The target is the ribosome assembly RNA-binding protein YhbY from Gemmatimonadota.

Target sequence: MTTSPTTGKERAQLRAEANRLTATVHVGHQGADDSAVRSLDDVLRTQELVKVSLSKNAETNPKELARQLAVSTRSEVVQVIGRTATFYRHNPKLKRKDGVRPRV

Starting minibinder sequence: PHHRIYSIKEIERISEKIDAAVIAGDLEAAKRYVEELERMAPRAEDPEKGRDYYEQGREEYEEFAAQ

Here is the predicted structure of the unmutated complex.
């Protein structure tokens, strides 16, 4: 099941941290296909906050593409700026320094 | 004078001040920074990113103010 939506304060905290991230996943012109979803899901297993670069050649606009990826990976979109998107997925198994814990 | 171009870093810095204001519960500060970003975004070196930051901040402020 998807996690509950973060609060406004939690999202603000995640956005501040996202500005320090570099993109570690690239989504090609095929958009939210199985390869893209798997790549993002793999990183989300070890990092709660992940920045993704989105191909200029994708037909889907960045905000819609991010929404599709979030649904498929059961994560939340933290921000979409230009052709980058940052995703959050809580992982209770991670140590504090390996992830963000905006919830209880 | 009033026509300077803002780097994306400068835009990000104001966006982060909005985030910090929301975290602190400071509604008036958040509003002031959103208004500042509204003026800066059209003059950003990348206006599309400037607009994205402004829209993000405005939505965040409106959601916070509604609660």
């Amino acid at each position: 099941m998807t996690t509950s939506p973060t609060t406004g304060k939690e999202r603000a905290q995640l956005r501040a941290e996202a500005n320090r991230l570099t993109a570690t996943v690239h989504v090609g012109h095929q958009g939210a296909d199985d390869s893209a979803v798997r790549s993002l899901d793999d990183v989300l297993r070890t990092q709660e906050l992940v920045k993704v670069s989105l191909s200029k050649n994708a037909e889907t606009n960045p905000k819609e593409l991010a929404r599709q990826l979030a649904v498929s990976t059961r994560s939340e979109v933290v921000q979409v700026i230009g052709r980058t998107a940052t995703f959050y997925r809580h992982n209770p198994k991670l140590k504090r320094k390996d992830g963000v814990r905006p919830r209880v | 004078p009033h026509h300077r171009i803002y780097s994306i870093k400068e835009i990000e810095r104001i966006s982060e001040k909005i985030d910090a204001a929301v975290i602190a519960g400071d509604l008036e500060a958040a509003k002031r920074y959103v208004e500042e970003l509204e003026r800066m975004a059209p003059r950003a070196e990348d206006p599309e990113k400037g607009r994205d930051y402004y829209e993000q901040g405005r939505e965040e402020y409106e959601e916070f103010a509604a609660q």

All structures and outcomes below are computed rather than measured, so real binding may differ.

## Step 1

The binder receives Glu12Asp + Lys49Tyr + Tyr53His. Glu12, in helix 1, grazes target Asn19. In helix 3, Lys49 and Tyr53 rest against target Ile81, with Lys49 also reaching the adjacent Gly82.

The variant ranks lower, leaving the starting design as the running best. Both new rings meet target Ile81, but position 49 leaves Gly82, and helix 1 loses its hydrogen bond to Asn19 and one contact with Ala12. Looser seating of that helix may be the cost.

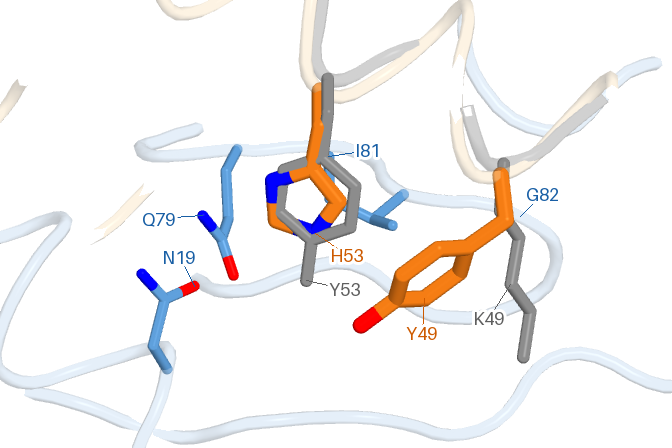
Tyr53His and Lys49Tyr near target Ile81 and Gly82, with old side chains gray, new ones orange and target residues blue. Each close-up shows one of several predicted models, with close polar atoms joined by dashes; some don't hold up in repeat predictions, and the text doesn't count them.

## Step 2

Glu16Ala + Asp19Ile + Ile23Gln alters helix 1, where Glu16 hydrogen-bonds to target Asn19, Asp19 touches target Ala12, and Ile23 covers target Ala12 and Gln13.

The modelled interface deteriorates. Ile19 spreads over target Ala12, Arg15 and Ala16, and Gln23 hydrogen-bonds to target Gln13, while Ala16 of the binder has no lasting partner. The gains apparently do not repay the lost hydrogen bond and the lost nonpolar packing at position 23.

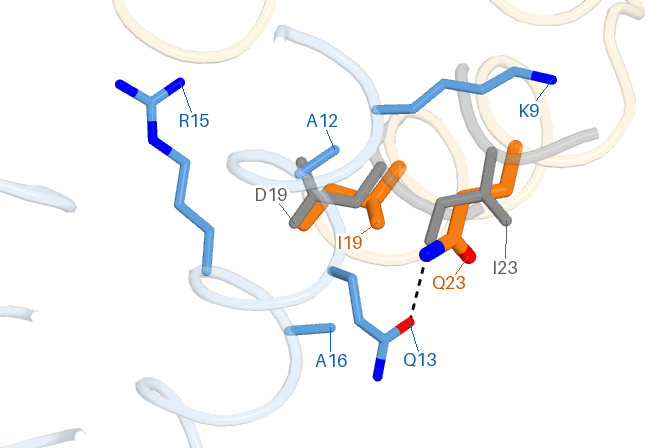
Asp19Ile and Ile23Gln beside target Ala12, Gln13, Arg15 and Ala16.

## Step 3

Ile23Tyr + Gln56Trp replaces the isoleucine over target Ala12 and Gln13, and a helix 3 glutamine that lies against target Arg15 and hydrogen-bonds to target Gln79.

The pair is predicted to diminish binding. The binder shifts, placing Tyr23 on target Gly8 and Lys9, and Trp56 on target Ile81. Tyr53 gains a hydrogen bond to target Asn19, but Asp19 and Lys49 lose their packing. The larger rings probably do not fit the original arrangement.

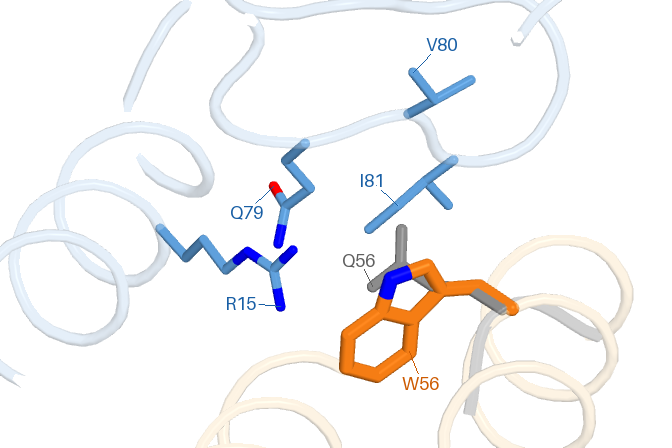
Gln56Trp near target Arg15, Gln79 and Ile81, with the old binder superposed on the new pose.

## Step 4

Glu12Asp + Tyr53Phe + Gln56Met changes a glancing contact with target Asn19, a ring on target Ile81, and the hydrogen-bond partner of target Gln79.

The design ranks far lower and cannot be placed reliably on the target. Methionine lacks glutamine's hydrogen-bonding amide, a plausible cause, although the other mutations may contribute.

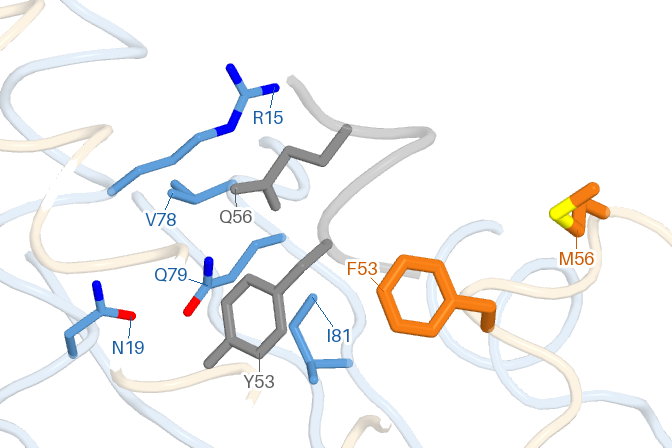
Gln56Met and Tyr53Phe, superposed on the earlier pose, near target Arg15, Gln79 and Ile81.

## Step 5

Glu60Asp + Glu63His changes two helix 3 acids that form salt bridges with target Arg15 and Arg11, respectively.

The modelled interaction gets weaker. The shorter Asp60 still pairs with Arg15, whereas His63 makes no persistent contact. Losing the interaction with Arg11 is the likelier explanation.

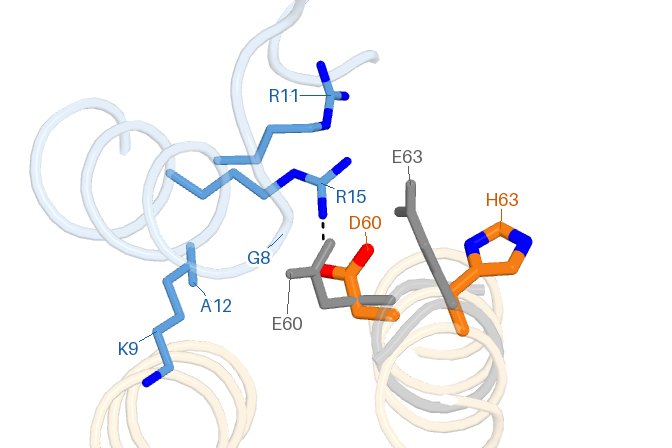
Glu60Asp and Glu63His opposite target Arg11 and Arg15.

## Step 6

Glu12Tyr + Glu63Gln replaces the acid that grazes target Asn19 and the one paired with target Arg11.

The ranking is essentially unchanged, and the starting design remains the running best. Tyr12 lies against Asn19 and hydrogen-bonds to it, while binder Glu16 loses its own bond there. Gln63 holds Arg11 through a neutral hydrogen bond. These exchanges seem to balance.

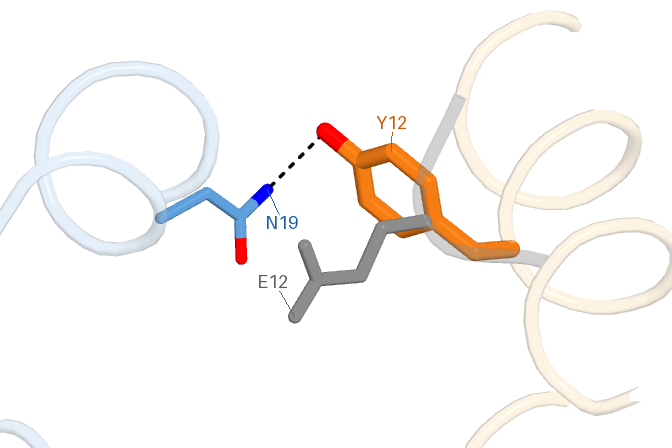
Glu12Tyr beside target Asn19.

## Step 7

Glu48Gln + Lys49Ile alters neighbours in helix 3. Glu48 has no regular target partner, and Lys49 lies on target Ile81 and Gly82.

The modelled interface improves, and both mutations enter the running best. Gln48 remains unengaged, while Ile49 contacts Ile81 alone. A branched hydrocarbon probably suits this nonpolar strand residue better than lysine does, though the two mutations are not tested separately.

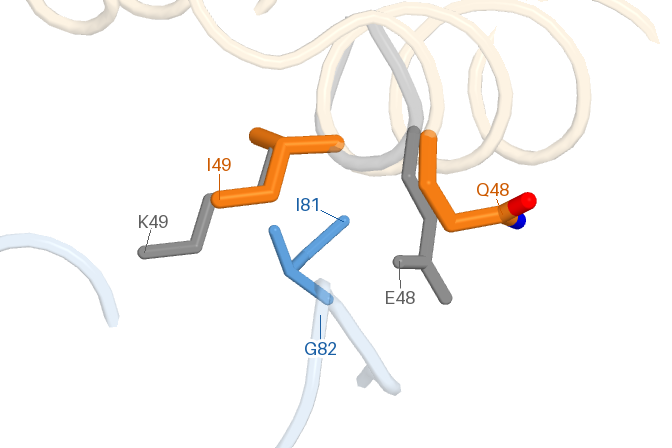
Lys49Ile and Glu48Gln with target Ile81 and Gly82.

## Step 8

Asp19Thr + Asp52Met removes two binder acids. Asp19 touches target Ala12, while Asp52, in helix 3, sits against target Ile81 and hydrogen-bonds to the backbone of target Gly82.

The mutations are predicted to destabilize the complex severely, and no dependable pose emerges. Methionine cannot reproduce the carboxylate's backbone hydrogen bond, which may help position the binder.

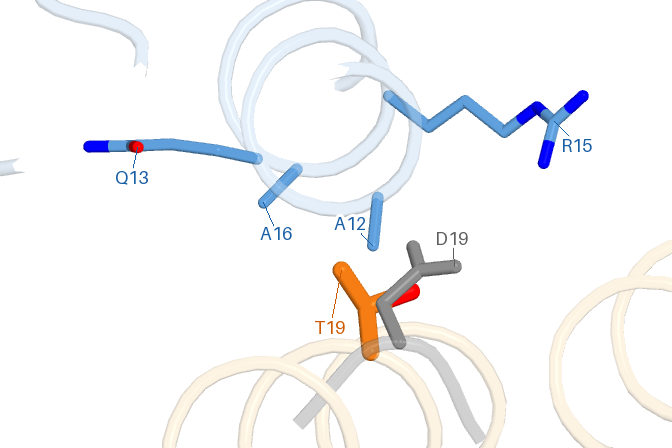
Asp19Thr near target Ala12, Gln13, Arg15 and Ala16.

## Step 9

Ile23Thr + Tyr53Leu + Gln67Trp changes the residue covering target Ala12 and Gln13, the ring on target Ile81, and the binder's last residue, which brushes target Gly8.

The modelled interaction gets much weaker. Thr23 only skims target Lys9 and Ala12, Leu53 still meets Ile81, and Trp67 finds no stable contact. Reduced packing at position 23 may matter, as may the missing ring at 53.

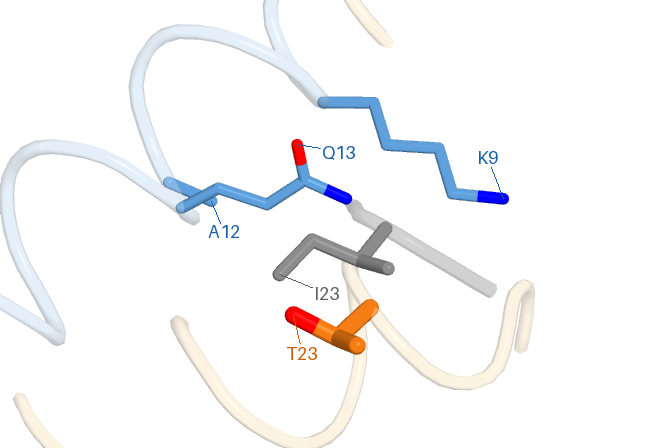
Ile23Thr beside target Lys9, Ala12 and Gln13.

## Step 10

Glu16Ser + Glu63Tyr replaces the binder's hydrogen-bond partner for target Asn19 and its salt-bridge partner for target Arg11.

This variant ranks lower. Ser16 hardly reaches Asn19, Tyr63 leans on target Gly8, and Glu60 gains contact with target Ala12. The added packing appears insufficient to replace two polar interactions.

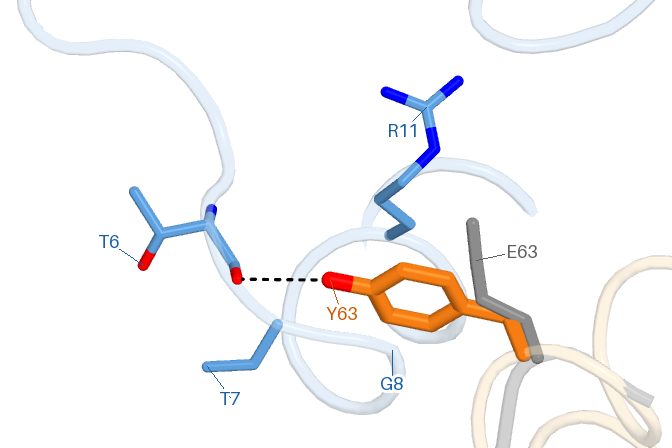
Glu63Tyr near target Gly8 and Arg11.

## Step 11

Ile49Asp + Tyr53His + Gln56Ile changes two binder residues on target Ile81 and the glutamine contacting target Arg15 and Gln79.

The modelled interface deteriorates sharply, leaving the binder's placement uncertain. A charge replacing hydrocarbon beside Ile81 and the removal of the amide that bonds to Gln79 are both plausible causes.

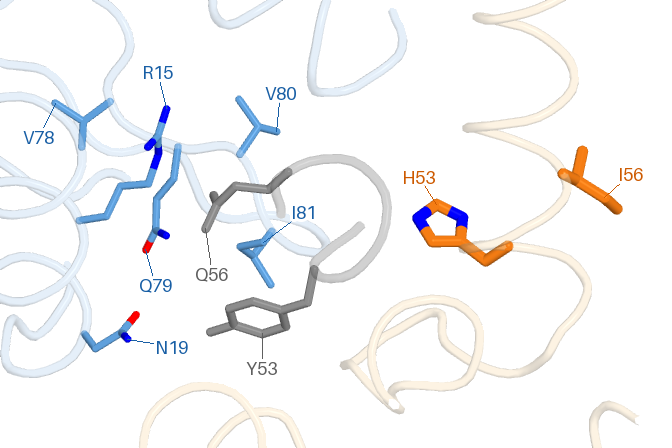
Gln56Ile and Tyr53His, superposed on the earlier pose, near target Arg15, Gln79 and Ile81.

## Step 12

Ile49Trp + Tyr53Phe + Glu63Gln varies the same two contacts with target Ile81, along with the acid paired with target Arg11.

The combination is predicted to diminish binding. Both aromatic residues still touch Ile81, but Gln63, unlike in step 6, makes no lasting contact. Releasing Arg11 may account for the decline, although a poorer fit of the rings cannot be excluded.

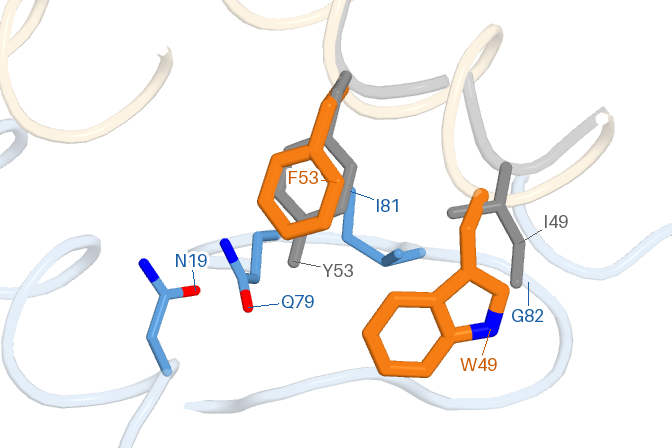
Tyr53Phe and Ile49Trp around target Ile81 and Gly82.

## Step 13

Asp52Thr + Glu55Asn neutralizes two helix 3 acids. Asp52 contacts target Ile81 and the Gly82 backbone, and Glu55 forms a salt bridge with target Lys63.

The design ranks far lower, with no trustworthy pose from which to read contacts. The region around Lys63 and Gly82 probably favors carboxylates, which offer both charge pairing and strong hydrogen-bond acceptors.

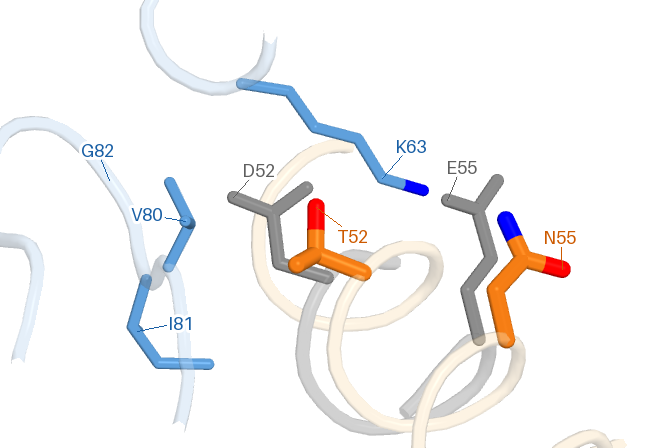
Asp52Thr and Glu55Asn near target Lys63, Ile81 and Gly82.

## Step 14

Asp19Ile + Asp52Val + Gln56Tyr replaces a contact with target Ala12 and the side chains that hydrogen-bond to target Gly82 and Gln79.

These mutations are predicted to destabilize the complex greatly, and the docking becomes unreliable. Disturbing both hydrogen bonds may remove what aligns helix 3 with the target's strand and adjoining loop.

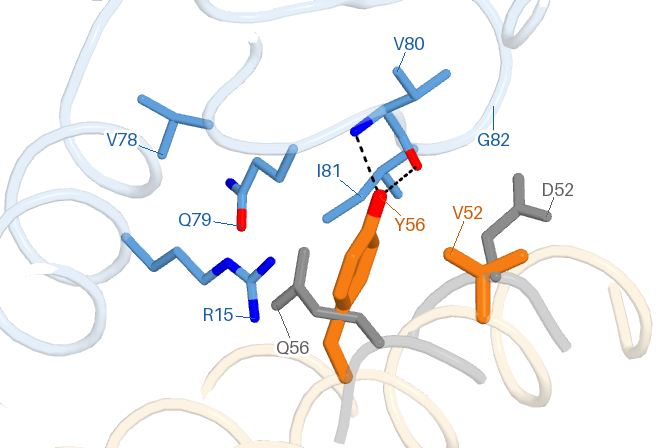
Gln56Tyr and Asp52Val near target Arg15, Gln79, Ile81 and Gly82.

## Step 15

The binder receives Glu16Gln + Val22Ile + Phe64Met. In helix 1, Glu16 hydrogen-bonds to target Asn19 and Val22 touches target Ala12. Phe64, in helix 3, has no consistent target contact.

The set is predicted to boost binding, and all three mutations join the running best. Gln16 only brushes Asn19, Ile22 stays on Ala12, and Met64 remains unengaged. Elsewhere, Gln56 adds packing against target Gln79, and Glu60 gains a salt bridge with target Arg11. The helices may settle more favorably, but no single mutation can be credited.

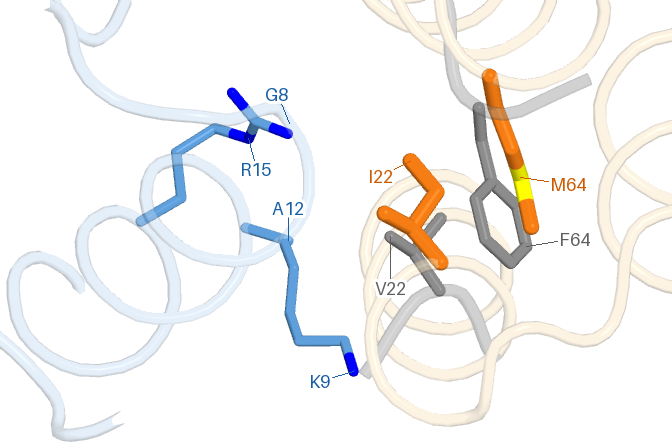
Val22Ile and Phe64Met with target Gly8, Lys9, Ala12 and Arg15.

## Step 16

Glu55Val + Gln56Ile puts branched hydrocarbons where Glu55 pairs with target Lys63 and Gln56 contacts target Arg15 and Gln79.

The modelled interaction gets far weaker, and no well-defined complex results. Neither new side chain can form a salt bridge or hydrogen bond, which likely leaves these polar target residues poorly matched.

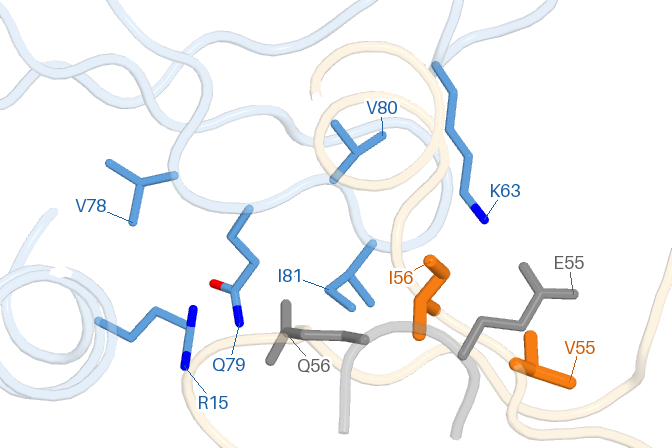
Gln56Ile and Glu55Val, superposed on the earlier pose, near target Arg15, Lys63 and Gln79.

## Step 17

Asp19Glu + Glu63Arg lengthens one acid and reverses the charge of another. In the running best, Asp19 touches target Ala12 and also forms a salt bridge with target Arg15, while Glu63 pairs with target Arg11.

The variant ranks lower. Glu19 keeps both partners, but Arg63 brings positive charge close to Arg11, and Gln56 loses its packing against target Gln79. Repulsion between the arginines is the most likely cause.

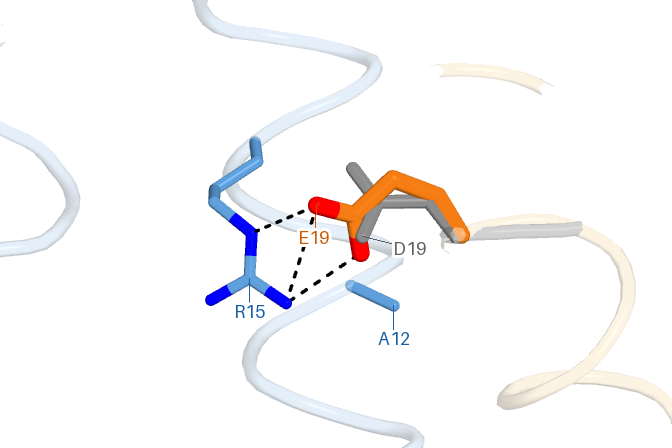
Asp19Glu beside target Ala12 and Arg15.

## Step 18

Asp19Tyr + Asp52Met replaces the acid on target Ala12 and Arg15, and the acid on target Ile81 and Gly82, which now also pairs with target Lys63.

The modelled interface deteriorates greatly. Tyr19 covers target Ala12, Arg15 and Ala16, and helix 1 gains hydrogen bonds to target Asn19 and the Ala16 backbone. However, Met52 retains only Ile81, binder Ile49 leaves that residue, and the salt bridges from positions 19, 52 and 55 disappear. Extra helix 1 contact apparently cannot compensate for loosening helix 3.

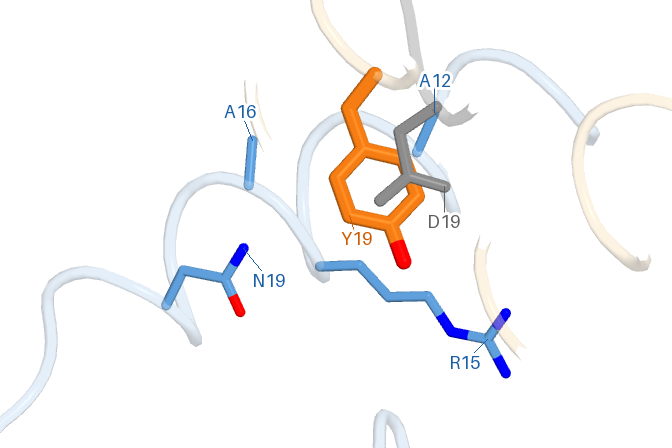
Asp19Tyr near target Ala12, Arg15, Ala16 and Asn19.

## Step 19

Ile49His + Asp52Thr changes two binder residues on target Ile81, of which Asp52 also engages target Lys63 and Gly82.

The pair is predicted to diminish binding drastically, and the binder has no reliable placement. As with the other replacements of Asp52, losing the carboxylate is a likely cause, here perhaps compounded by a more polar residue at 49.

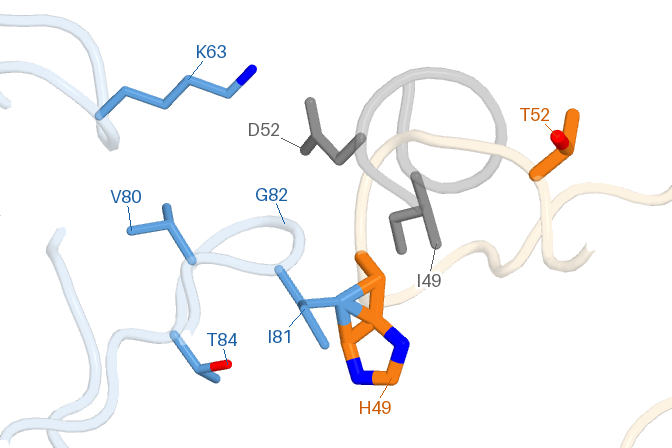
Ile49His and Asp52Thr near target Lys63, Ile81 and Gly82.

## Final design and target preferences

The overall best design comes from step 15 and carries Glu16Gln + Val22Ile + Glu48Gln + Lys49Ile + Phe64Met. It ranks far higher than the start, with a confidently predicted interface.

Final sequence: PHHRIYSIKEIERISQKIDAAIIAGDLEAAKRYVEELERMAPRAEDPQIGRDYYEQGREEYEEMAAQ

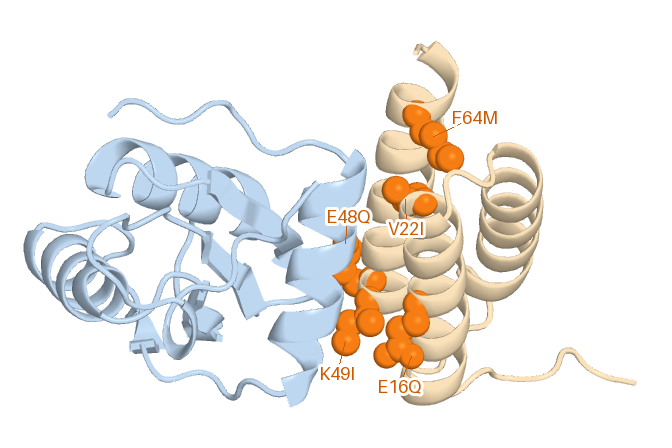
The final complex, with the target pale blue, the binder pale orange and side chains that differ from the start as orange spheres.

The predictions favor a binder that meets the target's basic residues with acids: Asp52 and Glu55 for target Lys63, and Asp19, Glu60 and Glu63 for the target's Arg11 and Arg15 pair. They also favor hydrogen bonds from Asp52 to the target Gly82 backbone and from Gln56 to target Gln79. Every variant lacking Asp52 ranks far lower, and every variant lacking Gln56 lower or far lower, though each carries other mutations too.

For packing, the predictions favor isoleucines at binder positions 22 and 23 over target Ala12, with Ile49 and Tyr53 against target Ile81. A hydrogen bond to target Asn19 appears dispensable. They disfavor combinations that put hydrophobic residues at binder positions 52, 55 or 56, polar or bulky residues at 23 or 49, or a side chain at 63 that abandons or repels target Arg11.